An arginine on one of the target's helices sat at the centre of this site, with a small hydrophobic patch on one side and a run of charged residues on the other. The target was a predicted nucleic acid-binding protein from Alphaproteobacteria containing a PIN domain, and the binder was an antibody Fv. Nothing was measured at the bench: both structures and outcomes came from a prediction model.

Target sequence: MRVILDTNVFVGAGFNRGSASARLLEAAREGRLTIVWSDATRRETRAVLTRIPRLKWEDVEALFRDEGRVEAEVWPDADFVTDPQDRKFAALSMGAGVPVVSSDDDLLSHSDRLDVVKPSEFLRQVEIPAD

Starting Fv: VH: QVQLQQSGAELARPGASVKLSCKASGYTFADYFMNWVKQRTGQGLEWIGEIYPYSGYKYYNEKFKGKATLTADKSSSTAYMQLSSLTSEDSAVYFCTRDLTPPEEPPATFAYWGQGTLVTVSA VL: QAVVTQESALTTSPGETVTLTCRSSTGAVTTDDYANWVQEKPDHLFTGLIGGTSKRIPGVPARFSGSLIGDKAALTITGAQTEDEAIYFCALRHGIHSVFGGGTKLTVL

Modelled complex:
Amino acid sequence: MRVILDTNVFVGAGFNRGSASARLLEAAREGRLTIVWSDATRRETRAVLTRIPRLKWEDVEALFRDEGRVEAEVWPDADFVTDPQDRKFAALSMGAGVPVVSSDDDLLSHSDRLDVVKPSEFLRQVEIPAD
Amino acid sequence: QVQLQQSGAELARPGASVKLSCKASGYTFADYFMNWVKQRTGQGLEWIGEIYPYSGYKYYNEKFKGKATLTADKSSSTAYMQLSSLTSEDSAVYFCTRDLTPPEEPPATFAYWGQGTLVTVSA
Amino acid sequence: QAVVTQESALTTSPGETVTLTCRSSTGAVTTDDYANWVQEKPDHLFTGLIGGTSKRIPGVPARFSGSLIGDKAALTITGAQTEDEAIYFCALRHGIHSVFGGGTKLTVL
Repeated sequence: MRVILDTNVFVGAGFNRGSASARLLEAAREGRLTIVWSDATRRETRAVLTRIPRLKWEDVEALFRDEGRVEAEVWPDADFVTDPQDRKFAALSMGAGVPVVSSDDDLLSHSDRLDVVKPSEFLRQVEIPAD
Repeated sequence: QVQLQQSGAELARPGASVKLSCKASGYTFADYFMNWVKQRTGQGLEWIGEIYPYSGYKYYNEKFKGKATLTADKSSSTAYMQLSSLTSEDSAVYFCTRDLTPPEEPPATFAYWGQGTLVTVSA
Repeated sequence: QAVVTQESALTTSPGETVTLTCRSSTGAVTTDDYANWVQEKPDHLFTGLIGGTSKRIPGVPARFSGSLIGDKAALTITGAQTEDEAIYFCALRHGIHSVFGGGTKLTVL
């Protein structure tokens, strides 16, 4: 199962190890999820975690595996997302055909055009057998 | 040499909006977080929020969410802050200030400061 | 909400060592709070001094140092000079949020 996690999923997981976000990272560590990322999304996540004193980039770095890497370019289909902060995740999702997990109201407001879901909603998909 | 040049003073009426600018030079603009800070006379300093120009990532102090909008233009090395629905409580001097350390390092914040922009909101 | 508390005013003399402190309402200040120190001189002239508890900003005189003392962040001026008369703010980082103290007015007589 492949998924894009926005930066705040990693932040939320670091602050609350019992959260849906934290359980998604555990699933990724166990190989049940492949995190899909680009150089832009990885660089942002590293920058944000490094500046939060009680969080460590090193705790999640290994989850950014080579098999999850996508060479993302600007994707015109994502231009409807006007905020550059969110556009890169939308572009990655549409280009890779993979859902985005986010609690960001701006990303979630585009759910009519973007495969975007909250952490708790996606966690249910991971914990419920697809068969 | 790091320099942050802010736009000139603003005089506005209640309910209007203003957009302040902070032009950076002497470093790679995209590589460092930029912060915005408010100073009212006798009120001390308040952190408004931060922006990472490389990715457009931004975070706001809850008090300023909906009041302030942070943007960055990498091509002009300029950070912006728009203040909306102005009231007399928005009358203050506003500063942009850059981190010392790049994002790969533990943060050392508020290192380099612009000269400030005075915003006056009068009825 | 977290409150950051500083001395409102301190007086020192040229050549003396003075220490300004910065306390958090949420508990002891640690290196995880990334204490920052900023100087304000007349006409809103702000200069960063110390970041990340103890890291001196380039160009800041060596007499300025940052540390933790007990449960507080501290800015120490070793051999104060008359031009050090200013207002000094600390800021602590509580998670993603930065919170400024009320500032300390340092008088050098």

Numbering runs sequentially along each chain, not by an antibody scheme. Binder residues are marked heavy or light, and unmarked ones belong to the target. The central arginine, R51, was ringed by heavy F33, E50, D99 and P107 and light R93. Each candidate was made from the best design so far, the parent, and compared with it.

The first candidate changed D to Y at light position 32 and R to E at light 93. The CDR-L1 aspartate only grazed P53 and R54, whereas the CDR-L3 arginine lay against R51 and P53 and hydrogen-bonded to the R51 backbone. The pair was predicted to impair binding severely, and no reliable pose emerged. Removing a like charge beside R51 looks sensible, but glutamate cannot donate that hydrogen bond, which may have mattered more.

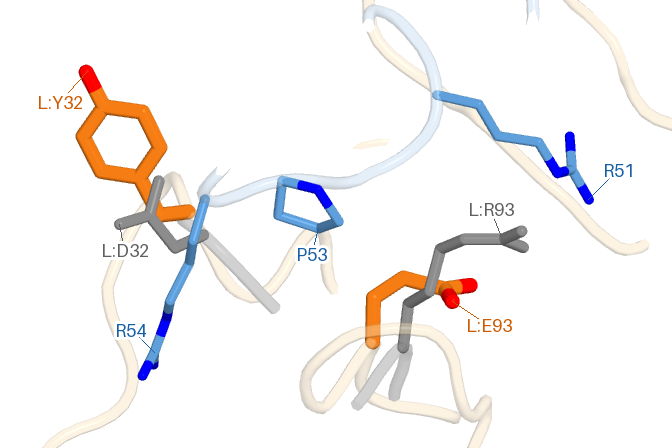
Light R93E and D32Y near R51, P53 and R54, with old side chains gray, new ones orange and target residues blue. Each close-up shows one of several predicted models, with close polar atoms joined by dashes; the text counts only contacts that most of the models share.

Next came D to Y at heavy 31 in CDR-H1, which formed a salt bridge with R43, and Y to T at light 34 in CDR-L1, which rested on P53. This candidate scored far below the parent and could not be placed with confidence. Either loss could explain it, since tyrosine lacks the charge and threonine offers proline little surface.

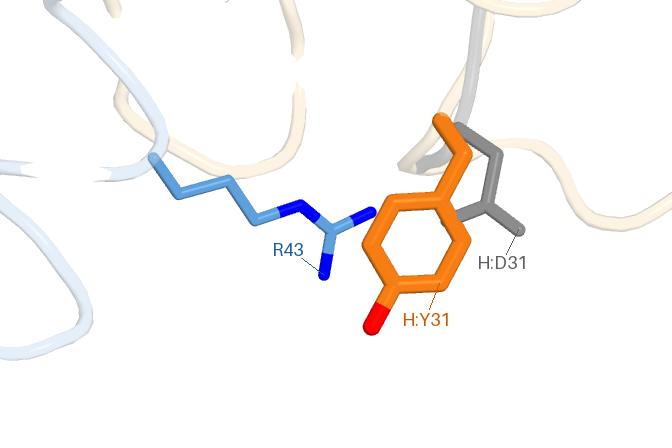
Heavy D31Y beside R43, superimposed on the parent's pose.

Another candidate paired Y to Q at heavy 57 with G to F at light 95. The CDR-H2 tyrosine covered E44, V48 and Q85, while the CDR-L3 glycine just brushed F15, I52 and P53. Affinity was expected to fall sharply, and the model found no convincing complex. Glutamine may have been a poor substitute for the flat ring, or phenylalanine too bulky for the glycine's place.

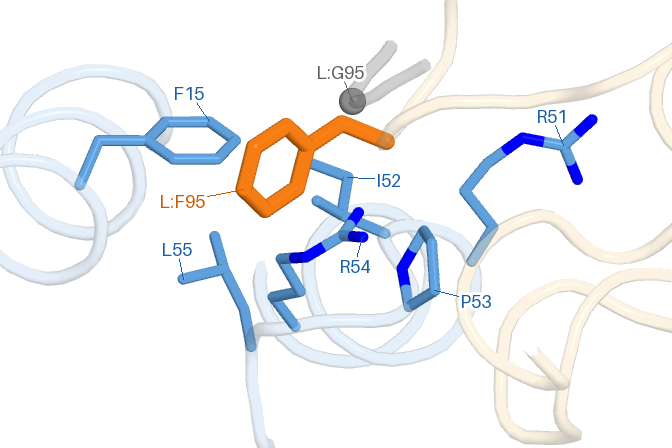
Light G95F overlaid on the parent's pose, near F15 and the stretch from R51 to L55.

Heavy S55 in CDR-H2 hydrogen-bonded to E44 and lay against K88. It went from S to K, along with Y to L at light 34, the contact for P53. The combination was computed to be strongly unfavorable, with no dependable pose. Lysine might pair with E44, but would also bring positive charge toward K88, and leucine gave up the aromatic face on P53.

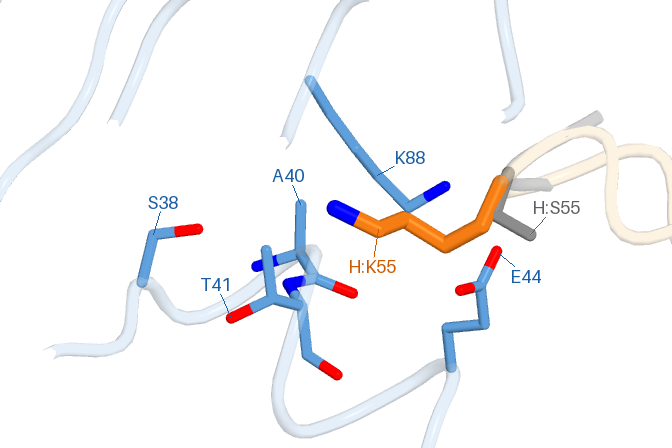
Heavy S55K among A40, E44 and K88, laid onto the parent's pose.

The following edits both lay beside R51: F to L at heavy 33, whose CDR-H1 ring touched A47 and R51, and D to R at heavy 99, its salt-bridge partner in CDR-H3. Together they were expected to hurt badly, and the pose became uncertain. Placing one arginine against another, while removing a ring that could stabilize the charge, was the likely trouble.

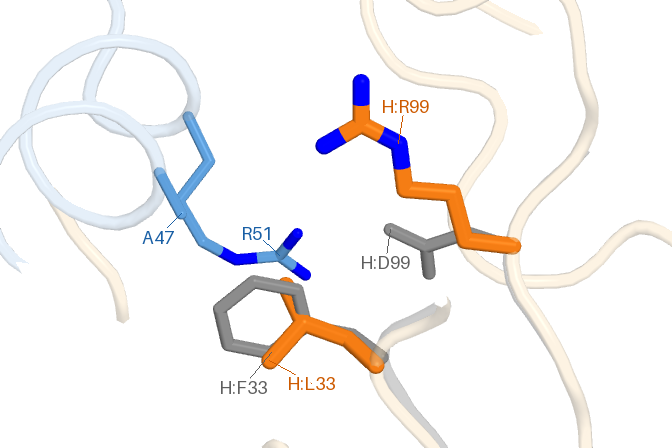
Heavy F33L and D99R with A47 and R51, shown in the parent's pose.

A single edit, F to D at heavy 33, then replaced that same ring on A47 and R51. It scored far below the parent, leaving no trustworthy pose. R51 already had acidic partners, so another carboxylate probably added little while sacrificing the nonpolar packing.

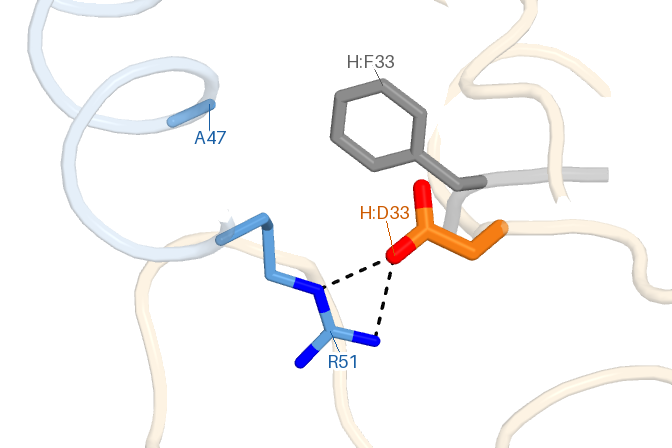
Heavy F33D next to A47 and R51.

D to R at heavy 99 returned, now with D to E at light 33 in CDR-L1. These aspartates had formed salt bridges with R51 and R54, respectively. The model predicted greatly impaired binding and settled on no pose. The charge reversal was the stronger suspect, although the longer acid at light 33 was never tested alone.

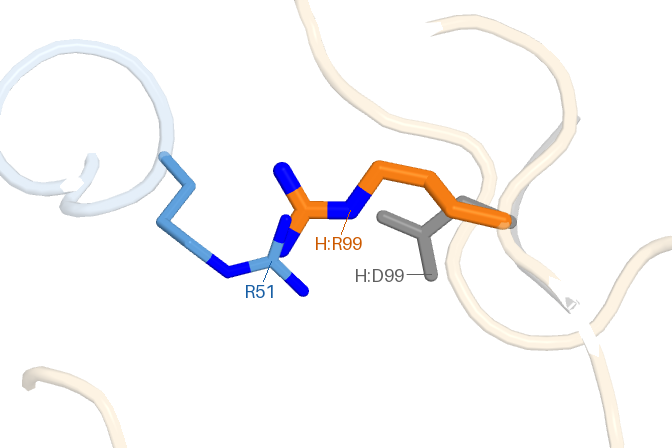
Heavy D99R facing R51, superimposed on the parent's pose.

Light D32, in glancing contact with P53 and R54, was then changed by itself from D to F. Predicted binding was essentially unchanged, so the starting design remained the parent. The phenylalanine merely skimmed P53, and heavy E50 lost its packing against R51. Tolerance of a ring here suggested that light 93 had caused the first candidate's decline, though tyrosine and phenylalanine are not identical.

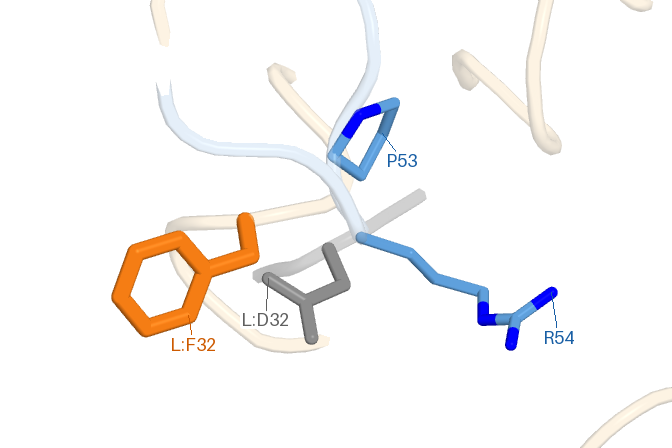
Light D32F beside P53 and R54.

In CDR-H3, the next edit was P to A at heavy 103, where the proline sat against A47. It was predicted to improve binding, and this candidate became the parent. Alanine hardly reached A47, but heavy E104 gained packing on R43 and a salt bridge to R46, and heavy P106 met T50. Heavy S55 lost its packing on K88. Removing proline's constraint probably let the loop settle better along the helix.

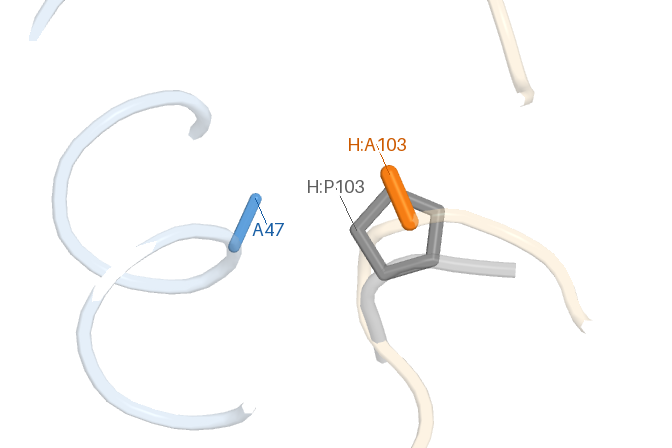
Heavy P103A beside A47.

The next candidate combined A to P at heavy 108 in CDR-H3 with I to L at light 57 in CDR-L2. Neither original residue touched the target consistently. It scored above the parent, and both edits were carried forward. The new residues made no lasting contact either, and heavy Y57 lost its packing on Q85, so the contacts did not explain the gain.

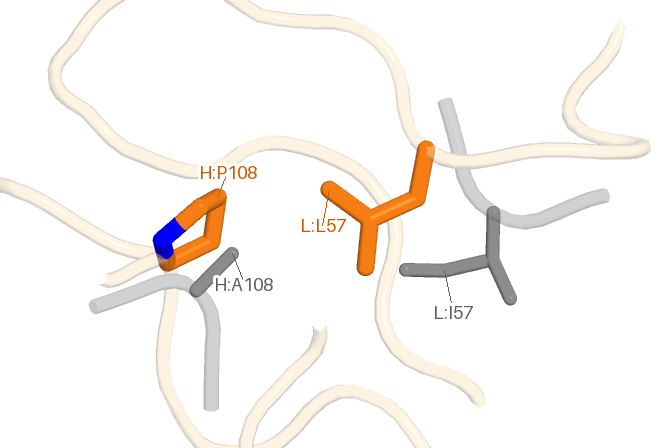
Heavy A108P and light I57L, with no target residue near enough to draw.

Y to R at heavy 54 was then tried with P to F at heavy 107. The CDR-H2 tyrosine lay on A40 and R43, and the CDR-H3 proline on R51. These edits were expected to reduce affinity drastically, and no credible pose was found. Arginine may have been repelled by R43, or the phenylalanine may have disrupted the loop.

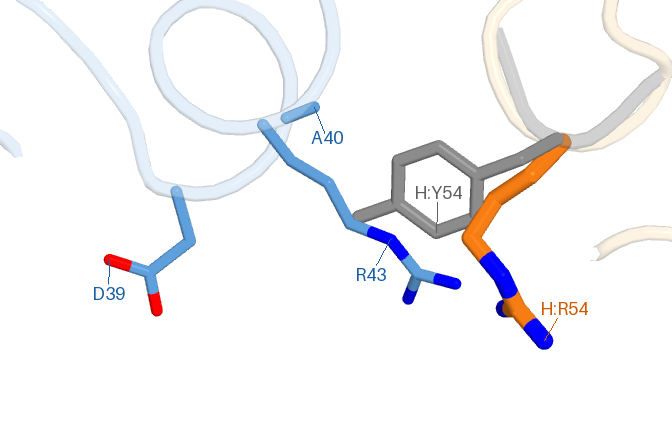
Heavy Y54R near D39, A40 and R43, overlaid on the parent's pose.

Heavy 55 was revisited alone, going from S to Y. In this parent the serine hydrogen-bonded to E44 and also made a backbone hydrogen bond with K88. The edit was computed to be highly unfavorable, and the complex lost its defined pose. Taken with the earlier lysine, this suggested a tight spot suited to a small polar side chain.

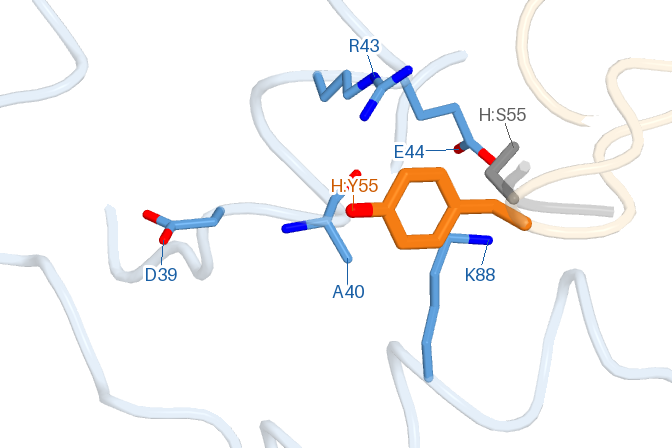
Heavy S55Y near A40, R43, E44 and K88, laid onto the parent's pose.

On the light chain, a candidate changed Y to W at position 34, which touched P53, and I to R at position 96 in CDR-L3, which touched F15 and I52. It was expected to enhance affinity and became the new parent. The tryptophan spanned R51, I52 and P53. The arginine kept the isoleucine's contacts, added V11 and hydrogen-bonded to N8. Heavy N35 gained a hydrogen bond to R51 and light D32 a salt bridge to R54, while heavy P107 came away from R51. Both larger side chains plausibly covered more of the hydrophobic patch, but their contributions could not be separated.

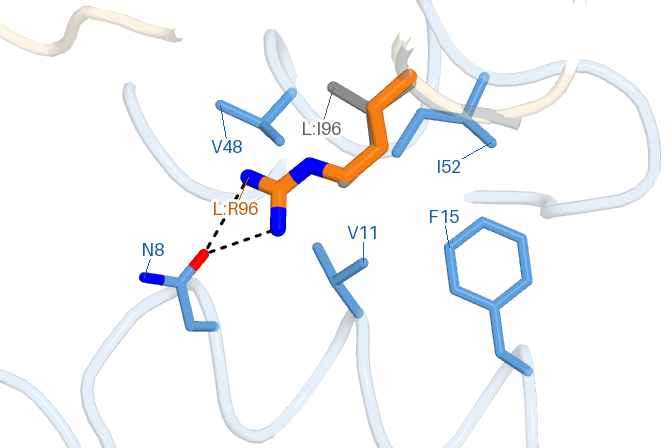
Light I96R with N8, V11, F15, V48 and I52.

Y to K at heavy 54, the ring on A40 and R43, was then combined with D to N at heavy 99, the acid paired with R51. This candidate scored far below the parent and was dropped. The pose shifted, lysine held on to R43 but not A40, and asparagine scarcely met R51. Heavy D31 and Y52 lost their polar bonds to R43, and heavy N35 its bond to R51. Making the binder more positive opposite both arginines probably unseated it.

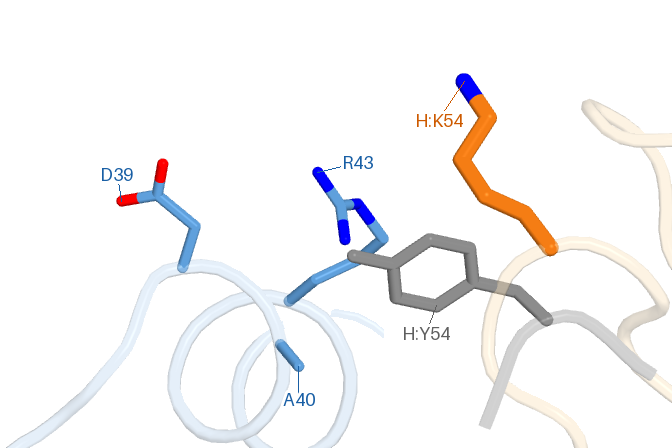
Heavy Y54K near D39, A40 and R43.

The best design overall carried P to A at heavy 103, A to P at heavy 108, Y to W at light 34, I to L at light 57 and I to R at light 96. It scored far above the starting design, with a confidently modelled interface.

Its sequence: VH: QVQLQQSGAELARPGASVKLSCKASGYTFADYFMNWVKQRTGQGLEWIGEIYPYSGYKYYNEKFKGKATLTADKSSSTAYMQLSSLTSEDSAVYFCTRDLTPAEEPPPTFAYWGQGTLVTVSA VL: QAVVTQESALTTSPGETVTLTCRSSTGAVTTDDWANWVQEKPDHLFTGLIGGTSKRLPGVPARFSGSLIGDKAALTITGAQTEDEAIYFCALRHGRHSVFGGGTKLTVL

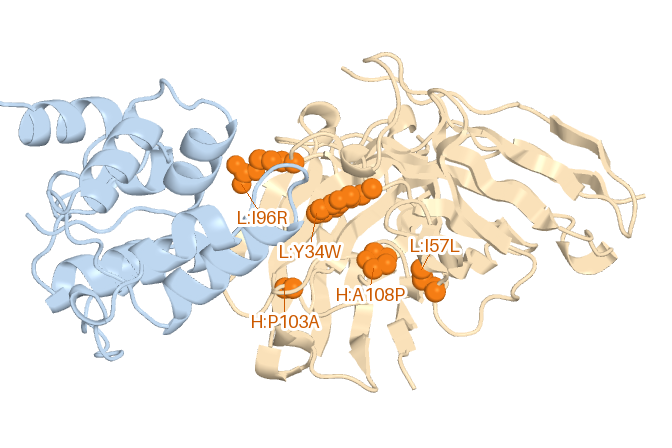
The final complex, with the target pale blue, the binder pale orange and side chains that differ from the start as orange spheres.

For this target, the predictions favored surrounding R51 with acids at heavy 50 and 99, aromatic rings at heavy 33 and light 34, and hydrogen-bond partners at heavy 35 and light 93. They favored acids at heavy 31 and 104 for R43 and R46, tyrosines at heavy 52, 54 and 57 along the helix, and a long side chain with a polar tip at light 96, reaching across the hydrophobic patch to N8. The clearest evidence, from single edits, supported phenylalanine over aspartate at heavy 33, serine over tyrosine at heavy 55 and alanine over proline at heavy 103. Paired edits argued, less firmly, against positive charge at heavy 54, losing the acid at heavy 99, reversing the charge at light 93 and shrinking the ring at light 34.